Refining a minibinder against a CENP-V/GFA domain protein

The starting design is a 93-residue minibinder that rests its first helix and first strand against the target, a CENP-V/GFA domain-containing protein from an Oceanospirillaceae bacterium. The structures and binding changes described here are computational predictions, not laboratory observations.

Target sequence: MPNTQTISGSCLCGQVKYKATAVPLFQAHCHCDDCRKNCGSAFAALVFVPAESLNWQGETKTYSHKADSGHTMTKHFCSNCGSQLFGENDAKADRMHIKVGTLDDANWFHPQCNVWASSRLPSTAINPDVKDFATMPTPPSKNNILAS

Starting binder sequence: DPVKVAVEQYKEYGGLAKVAFKVGDFVVILQIEADEESGTARVRAKVERLNGEVEYVGEWIEVPDYLDLEEIERKLREAYEEALKKVEELERQ

A model of the two together, with the target as the first chain:
Amino acid sequence: MPNTQTISGSCLCGQVKYKATAVPLFQAHCHCDDCRKNCGSAFAALVFVPAESLNWQGETKTYSHKADSGHTMTKHFCSNCGSQLFGENDAKADRMHIKVGTLDDANWFHPQCNVWASSRLPSTAINPDVKDFATMPTPPSKNNILAS
Amino acid sequence: DPVKVAVEQYKEYGGLAKVAFKVGDFVVILQIEADEESGTARVRAKVERLNGEVEYVGEWIEVPDYLDLEEIERKLREAYEEALKKVEELERQ
Repeated sequence: MPNTQTISGSCLCGQVKYKATAVPLFQAHCHCDDCRKNCGSAFAALVFVPAESLNWQGETKTYSHKADSGHTMTKHFCSNCGSQLFGENDAKADRMHIKVGTLDDANWFHPQCNVWASSRLPSTAINPDVKDFATMPTPPSKNNILAS
Repeated sequence: DPVKVAVEQYKEYGGLAKVAFKVGDFVVILQIEADEESGTARVRAKVERLNGEVEYVGEWIEVPDYLDLEEIERKLREAYEEALKKVEELERQ
């Protein structure tokens, strides 16, 4: 079916190669301090996919830390060149994010929002067509009037 | 199924969804927006080339009840199918 996308990419040195066949679950820029430090950039560009759809070859290392929410965040990076590749949140174990800068073809990336925009650097350009959330969008299901 | 992904985003993010994905050499973008003040929602699909050129912008389709997820899904699927027809037309050029 023409609506199935293969998402692929690699680290800088090429020894980690990954693939996910999925419709992206969420696409965003994150301006939080942890993301800036993790990526060495003004913000992180992130694509979320179902965790079971993402497979890679090559050796990664991990770094885990607690976010301000108390949840454990795990970052995956190339053991040779250090490229940041993936991340996961133990509160949402059904998905992982991919760092957009590692994609083979990133031209389809369309962030639906900016998260943690309250922490955006003054020098970062503002795109008025992308919605800002000071922190995060409304929490899942129990706090959403559309949820059961 | 990108329509179902969009409906899940709509539920999860308080009445907002935008799903972009690659179809051939194009990007299809599905959108849902709730208007809590009027109690309605609207849906559409767009097609862009990979270089960012906009090739097709579907008209917004209104859904009278922003809580009617089945109607939102059905209308978005209609918009999606129209966008896929546009992609097929562009692929023949």

On the binder's first helix, Glu12 forms salt bridges with the target's Lys92 and Arg95, and Tyr13 lies against its Phe26 and Pro137. On the binder's first strand, the backbones of Ala20 and Lys22 hydrogen bond to the target's Gln27 and Gln5. Each round alters the reference, meaning the best design so far.

The first round changes the binder's Tyr13 to Trp, enlarging the ring that meets the target's Phe26 and Pro137. Is this likely to strengthen binding? No, it probably weakens it greatly. The variant has no reliable modelled position on the target, so contacts cannot tell us why.

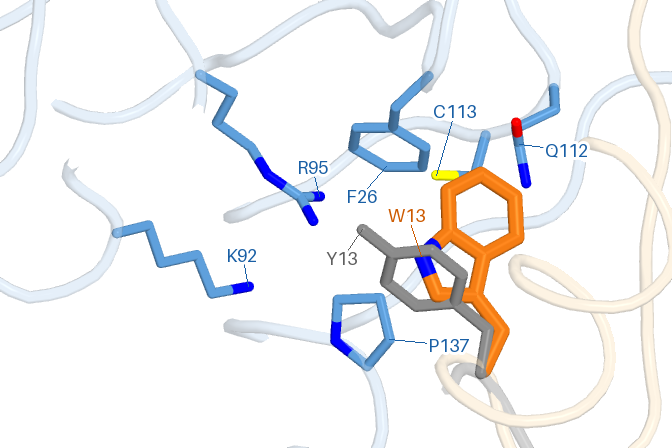
Tyr13 to Trp, overlaid on the earlier design's pose, with the old side chain gray, the new one orange, and target residues including Phe26 and Pro137 blue. Only one of the repeated predictions is pictured each time, with dashes for its possible hydrogen bonds; the description keeps to bonds found in a majority of the models.

On the binder's first strand, Lys18 touches the target's His110 and Gln112, while Ala20 meets Gln27 and His110. Does binding get worse or better with Lys18 to Arg plus Ala20 to Ser? Worse, most likely. Arg18 keeps the same partners, and Ser20 even adds hydrogen bonds to the target's Gln27 and Trp108 backbone. Those bonds may not repay the cost of burying a hydroxyl, or arginine may be too bulky here.

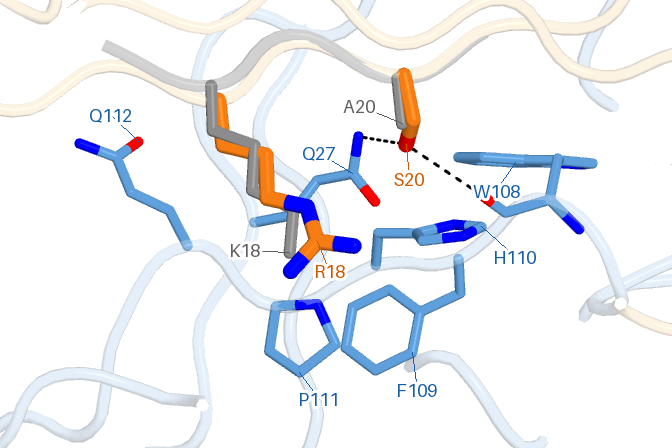
Lys18 to Arg and Ala20 to Ser, with the target's Gln27, Trp108, His110 and Gln112.

Next, Glu12 to Leu removes the binder's charged partner for the target's Lys92 and Arg95, and Ala20 to Glu puts an acid beside Gln27 and His110. Does the pair damage binding? It does; predicted binding suffers badly, and no convincing complex emerges. Lost salt bridges or crowding at position 20 could each be responsible.

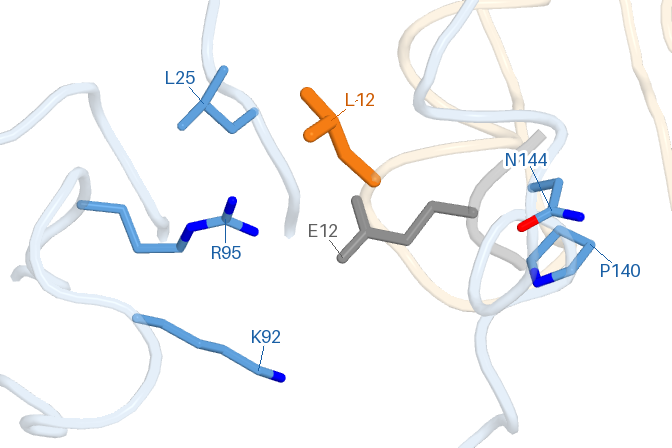
Glu12 to Leu, near the target's Lys92, Arg95 and Asn144.

Tyr13 to Glu replaces the binder's ring against the target's Phe26 and Pro137, while Tyr66 to Trp enlarges a loop residue touching the target's Ile145. Is this variant a stronger binder than the reference? No, it is predicted to be far weaker, and its placement is uncertain. A charge would plausibly suit that nonpolar patch poorly, though Trp66 may contribute.

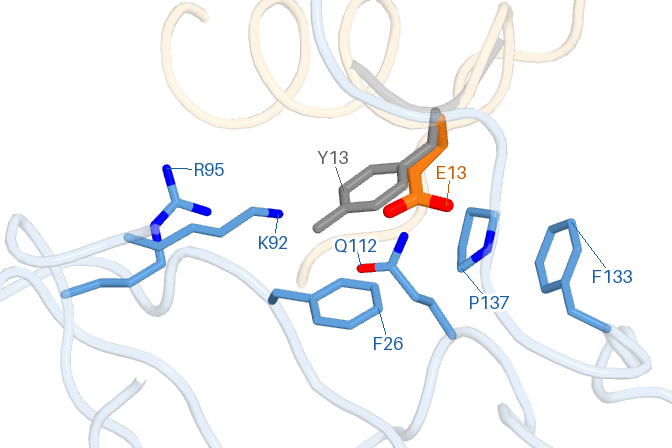
Tyr13 to Glu, overlaid on the earlier design's pose, with the target's Phe26, Phe133 and Pro137.

Lys18 to Ser shortens the binder side chain lying along the target's His110 and Gln112. Is it likely to strengthen binding? Yes, likely, and this variant becomes the reference. A backbone hydrogen bond to Gln112 replaces the packing, which suggests that a small, uncharged residue lets the strand settle closer.

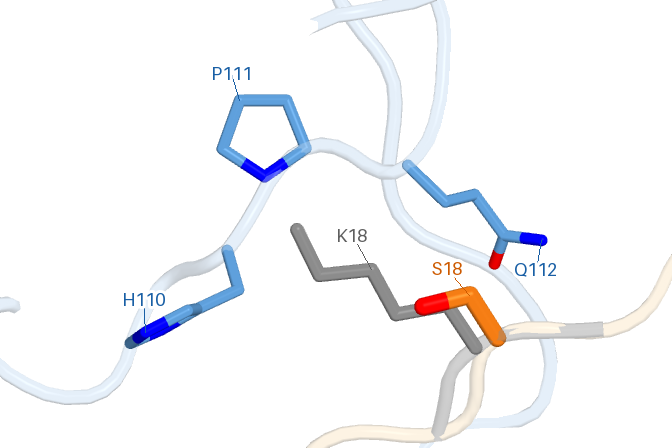
Lys18 to Ser, beside the target's His110, Pro111 and Gln112.

The binder's Gln31, on the second strand, and Glu59, in a loop, make no lasting contact with the target. Do Gln31 to Glu and Glu59 to Lys together make binding worse or better? Much worse, most likely, with no dependable binding arrangement. The contacts do not explain this, though the altered charges might disturb the binder's own fold.

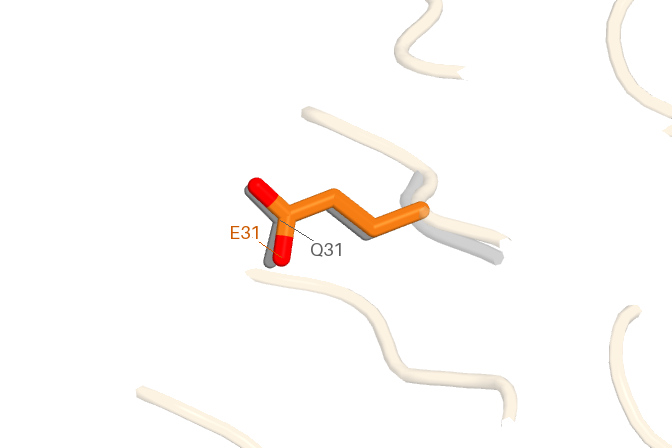
Gln31 to Glu, with no target residue close enough to draw.

Tyr13 to Phe takes the hydroxyl off the binder's ring at the target's Phe26 and Pro137. It comes with Val27 to His, at a second-strand position that starts out against the target's Trp108 and His110. Do these substitutions harm binding? They do; computed binding falls sharply, and the binder cannot be placed with confidence. The hydroxyl may matter, or a larger, more polar histidine may not fit where valine sits.

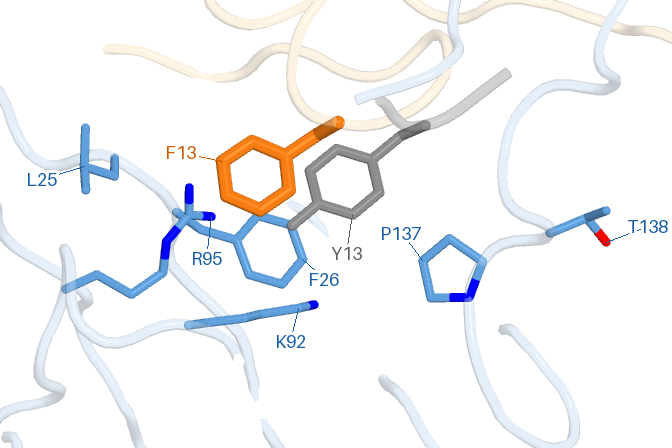
Tyr13 to Phe, with the target's Phe26, Arg95 and Pro137.

The binder's Lys11, on the first helix, grazes the target's Pro140, and Val19, on the first strand, grazes the target's Val23 and Pro24. Do Lys11 to Arg and Val19 to Ile give a stronger binder than the reference? No, a weaker one is predicted. Both new side chains make only glancing contacts, and the binder's Leu67 gains packing against the target's Leu146. Nothing there clearly explains the decline.

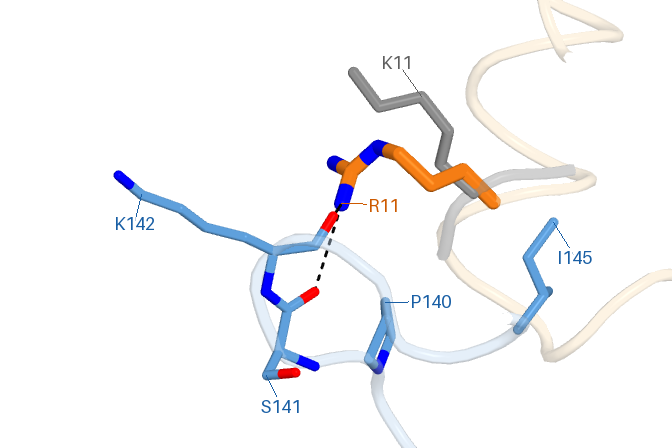
Lys11 to Arg, near the target's Pro140, Ser141, Lys142 and Ile145.

Gly14 to Thr adds a side chain to a binder loop that brushes the target's Thr138. Alongside it, Phe21 to Leu trims a first-strand residue now loosely touching the target's Gln5, Val23 and Pro24. Is the pair likely to strengthen binding? Yes, likely, and both pass into the new reference. Their own contacts stay light, but the binder's Leu84 now meets the target's Met1. A subtle repositioning may be at work, and neither substitution can take sole credit.

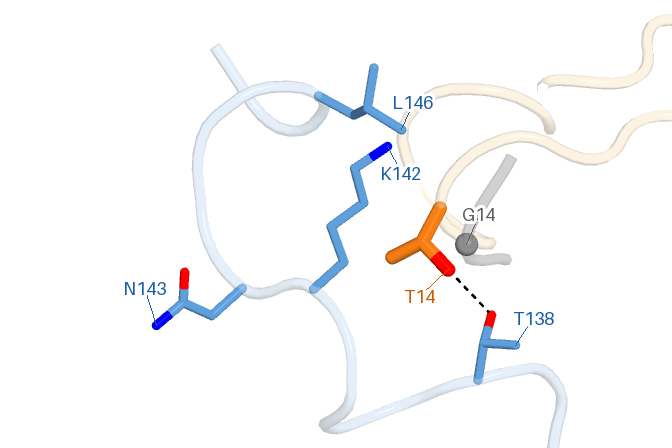
Gly14 to Thr, with the target's Thr138, Lys142, Asn143 and Leu146.

Ala34, on the binder's second strand, has no consistent partner on the target. Does binding get worse or better with Ala34 to Lys? Worse, most likely. The lysine finds no partner either, while the binder's Lys11, Leu67 and Leu84 lose their packing against the target's Leu146, Ile145 and Met1, respectively. The effect appears to be indirect.

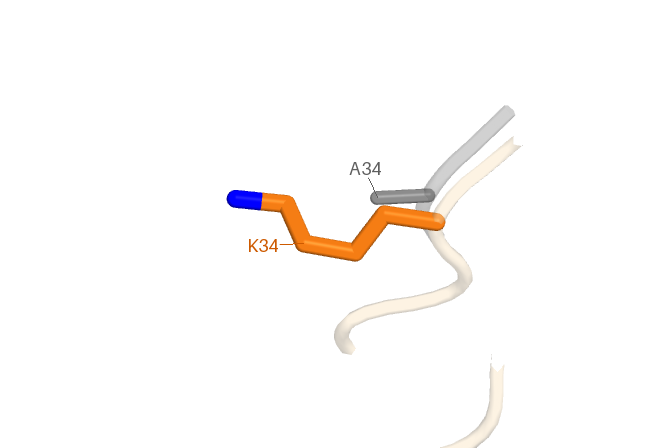
Ala34 to Lys, with no target residue near enough to show.

Tyr13 to Trp returns at the target's Phe26 and Pro137, now with Thr14 to Gly, which removes the binder side chain skimming the target's Thr138. Does this damage binding? It doesn't; predicted binding improves, and the variant becomes the reference.

Trp13 packs against Phe26 and Pro137, and the backbones of the binder's Lys11 and Glu12 gain hydrogen bonds to the target's Asn144. The target's Gln112 now bonds to the side chain of the binder's Ser18 instead of its backbone, and loses its bond to the binder's Gln9. Glycine's flexibility may help, but the first-round variant also has Trp13 and Gly14. Only Ser18 and Leu21 distinguish this design from that one, so tryptophan's value seems to depend on the binder's first strand.

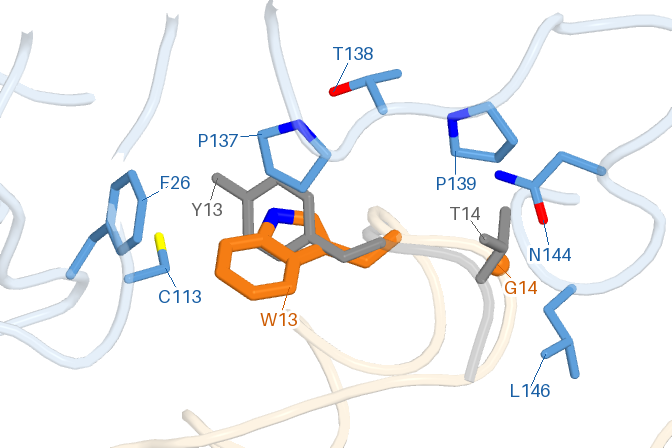
Tyr13 to Trp and Thr14 to Gly, with the target's Phe26, Pro137, Thr138 and Asn144.

Ser18 to Arg puts a long, charged side chain where the binder hydrogen bonds to the target's Gln112. Is this variant a stronger binder than the reference? No, it is modelled as far weaker. Arg18 lies against the target's His110 and Gln112 without that bond, and the backbone bonds to Asn144 disappear. Together with the earlier lysine and arginine results, this suggests that a long, positive residue here keeps the binder from seating well.

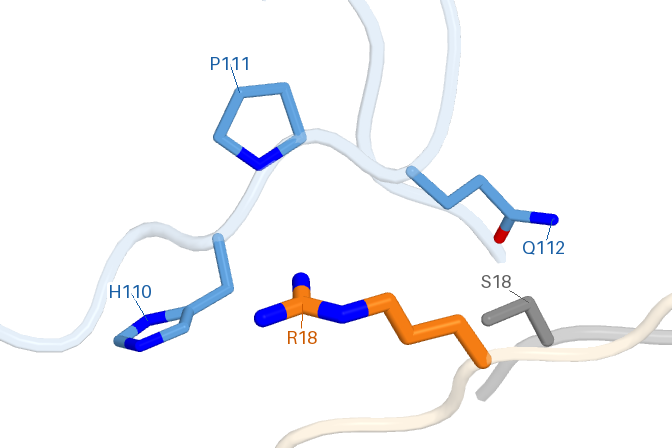
Ser18 to Arg, beside the target's His110, Pro111 and Gln112.

The binder's Lys22 contacts the target's Gln5 and Trp108, and Tyr80, on the second helix, hydrogen bonds to the backbone of the target's Pro2. Are Lys22 to Glu and Tyr80 to His likely to strengthen binding? No, together they probably weaken it greatly. Glu22 keeps the backbone bond to Gln5 but brings negative charge near the target's Asp105, and His80 only grazes the target's Asn3. Repulsion and the lost tyrosine bond are both plausible causes.

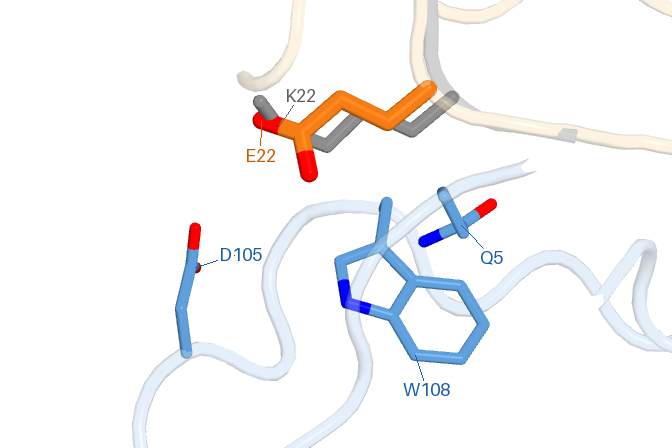
Lys22 to Glu, with the target's Gln5, Asp105 and Trp108.

The binder's Trp13 covers the target's Phe26 and Pro137, while Val27 leans on the target's His110. Is binding worse or better with Trp13 to Asn and Val27 to Pro? Far worse, most likely. Asn13 retains only Pro137, and Pro27 makes no lasting contact. Asparagine probably offers too little nonpolar surface, and proline, lacking a backbone NH, may disrupt the strand.

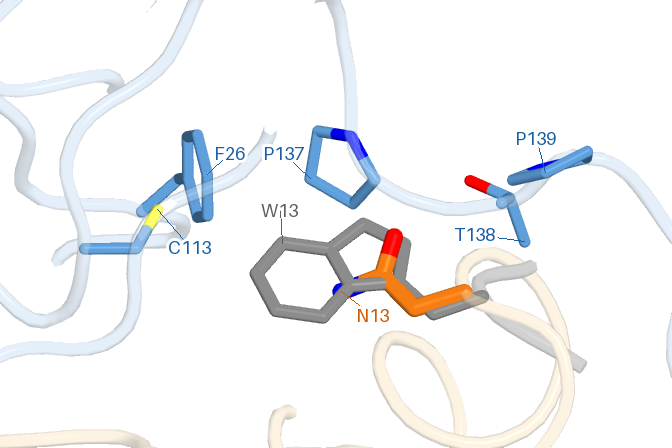
Trp13 to Asn, with the target's Phe26, Cys113 and Pro137.

Asp1 to Ile alters the binder's tip, which lightly touches the target's Asn3 and Val23, and Glu12 to Tyr replaces the acid paired with the target's Lys92 and Arg95. Does this hurt binding? It does; binding is expected to suffer severely. Ile1 packs against Val23 and Tyr12 hydrogen bonds to Lys92, but the salt bridges and the bonds to the target's Asn144 are gone. As with leucine earlier, a neutral residue seems a poor match for this positive patch, though neither is tested alone.

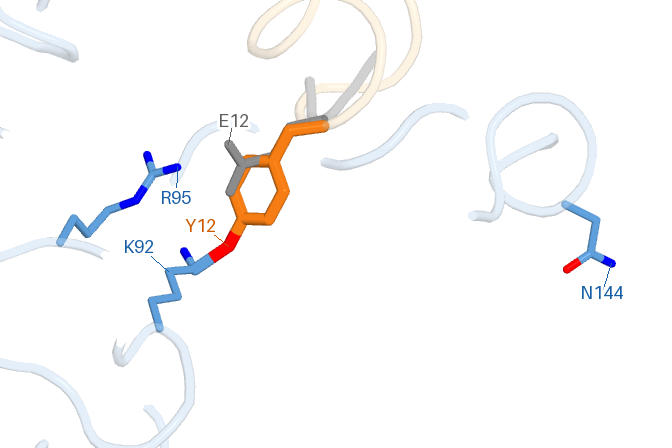
Glu12 to Tyr, with the target's Lys92, Arg95 and Asn144.

Asp1 to Phe puts a ring at that same tip, near the target's Asn3 and Val23, while Gly15 to Arg changes a binder loop residue just reaching the target's Leu146. Does this variant bind more strongly than the reference? No, it is predicted to bind far more weakly, with no trustworthy bound structure. The loop may need glycine's flexibility, but there are no contacts to confirm it.

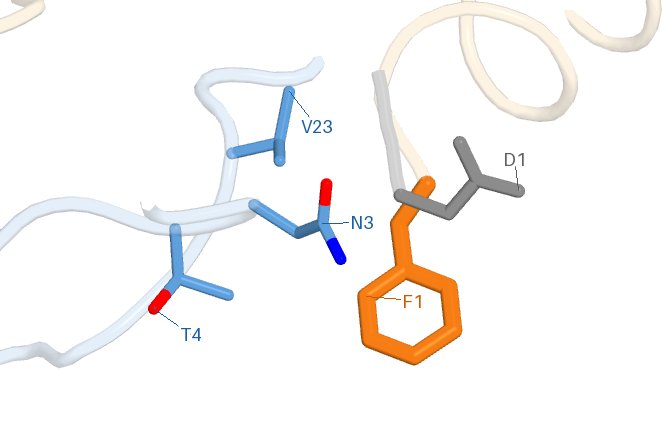
Asp1 to Phe, near the target's Asn3, Thr4 and Val23.

The best design overall comes from round eleven and carries Tyr13 to Trp, Lys18 to Ser and Phe21 to Leu, with position 14 back at glycine. It is predicted to bind far better than the start, and its interface is modelled with confidence.

Final binder sequence: DPVKVAVEQYKEWGGLASVALKVGDFVVILQIEADEESGTARVRAKVERLNGEVEYVGEWIEVPDYLDLEEIERKLREAYEEALKKVEELERQ

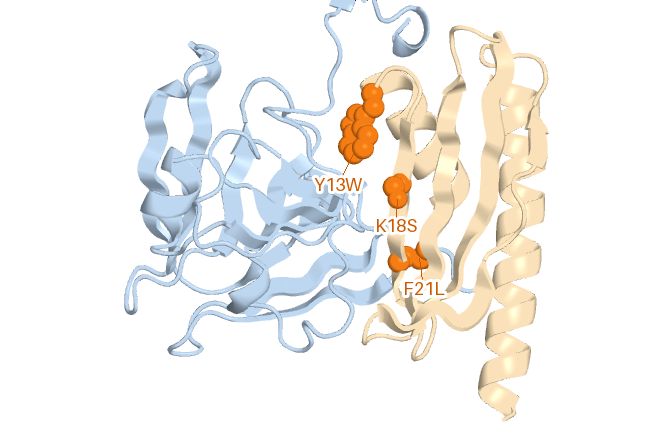
The whole final complex, with the target pale blue, the binder pale orange, and side chains that differ from the start as orange spheres.

On the binder's first helix, the predictions favor an acid at position 12, facing the target's Lys92 and Arg95, and a large aromatic at 13, covering Phe26 and Pro137. Tryptophan does well there in the design with Ser18 and Leu21, where the helix backbone also bonds to the target's Asn144. On the first strand, the clearest preference is for a small, polar serine at 18, beside the target's Gln112. Paired substitutions give softer support for keeping Ala20 small by the target's Gln27, Lys22 positive near Asp105, Val27 compact and nonpolar against His110, and Tyr80 able to reach the Pro2 backbone.

The predictions disfavor arginine at binder position 18 and, less certainly, acids at 13, 20 or 22, neutral residues at 12, and histidine or proline at 27. They also argue for caution with charge changes away from the interface, and against trading the central salt bridges and hydrogen bonds for extra packing at the edges.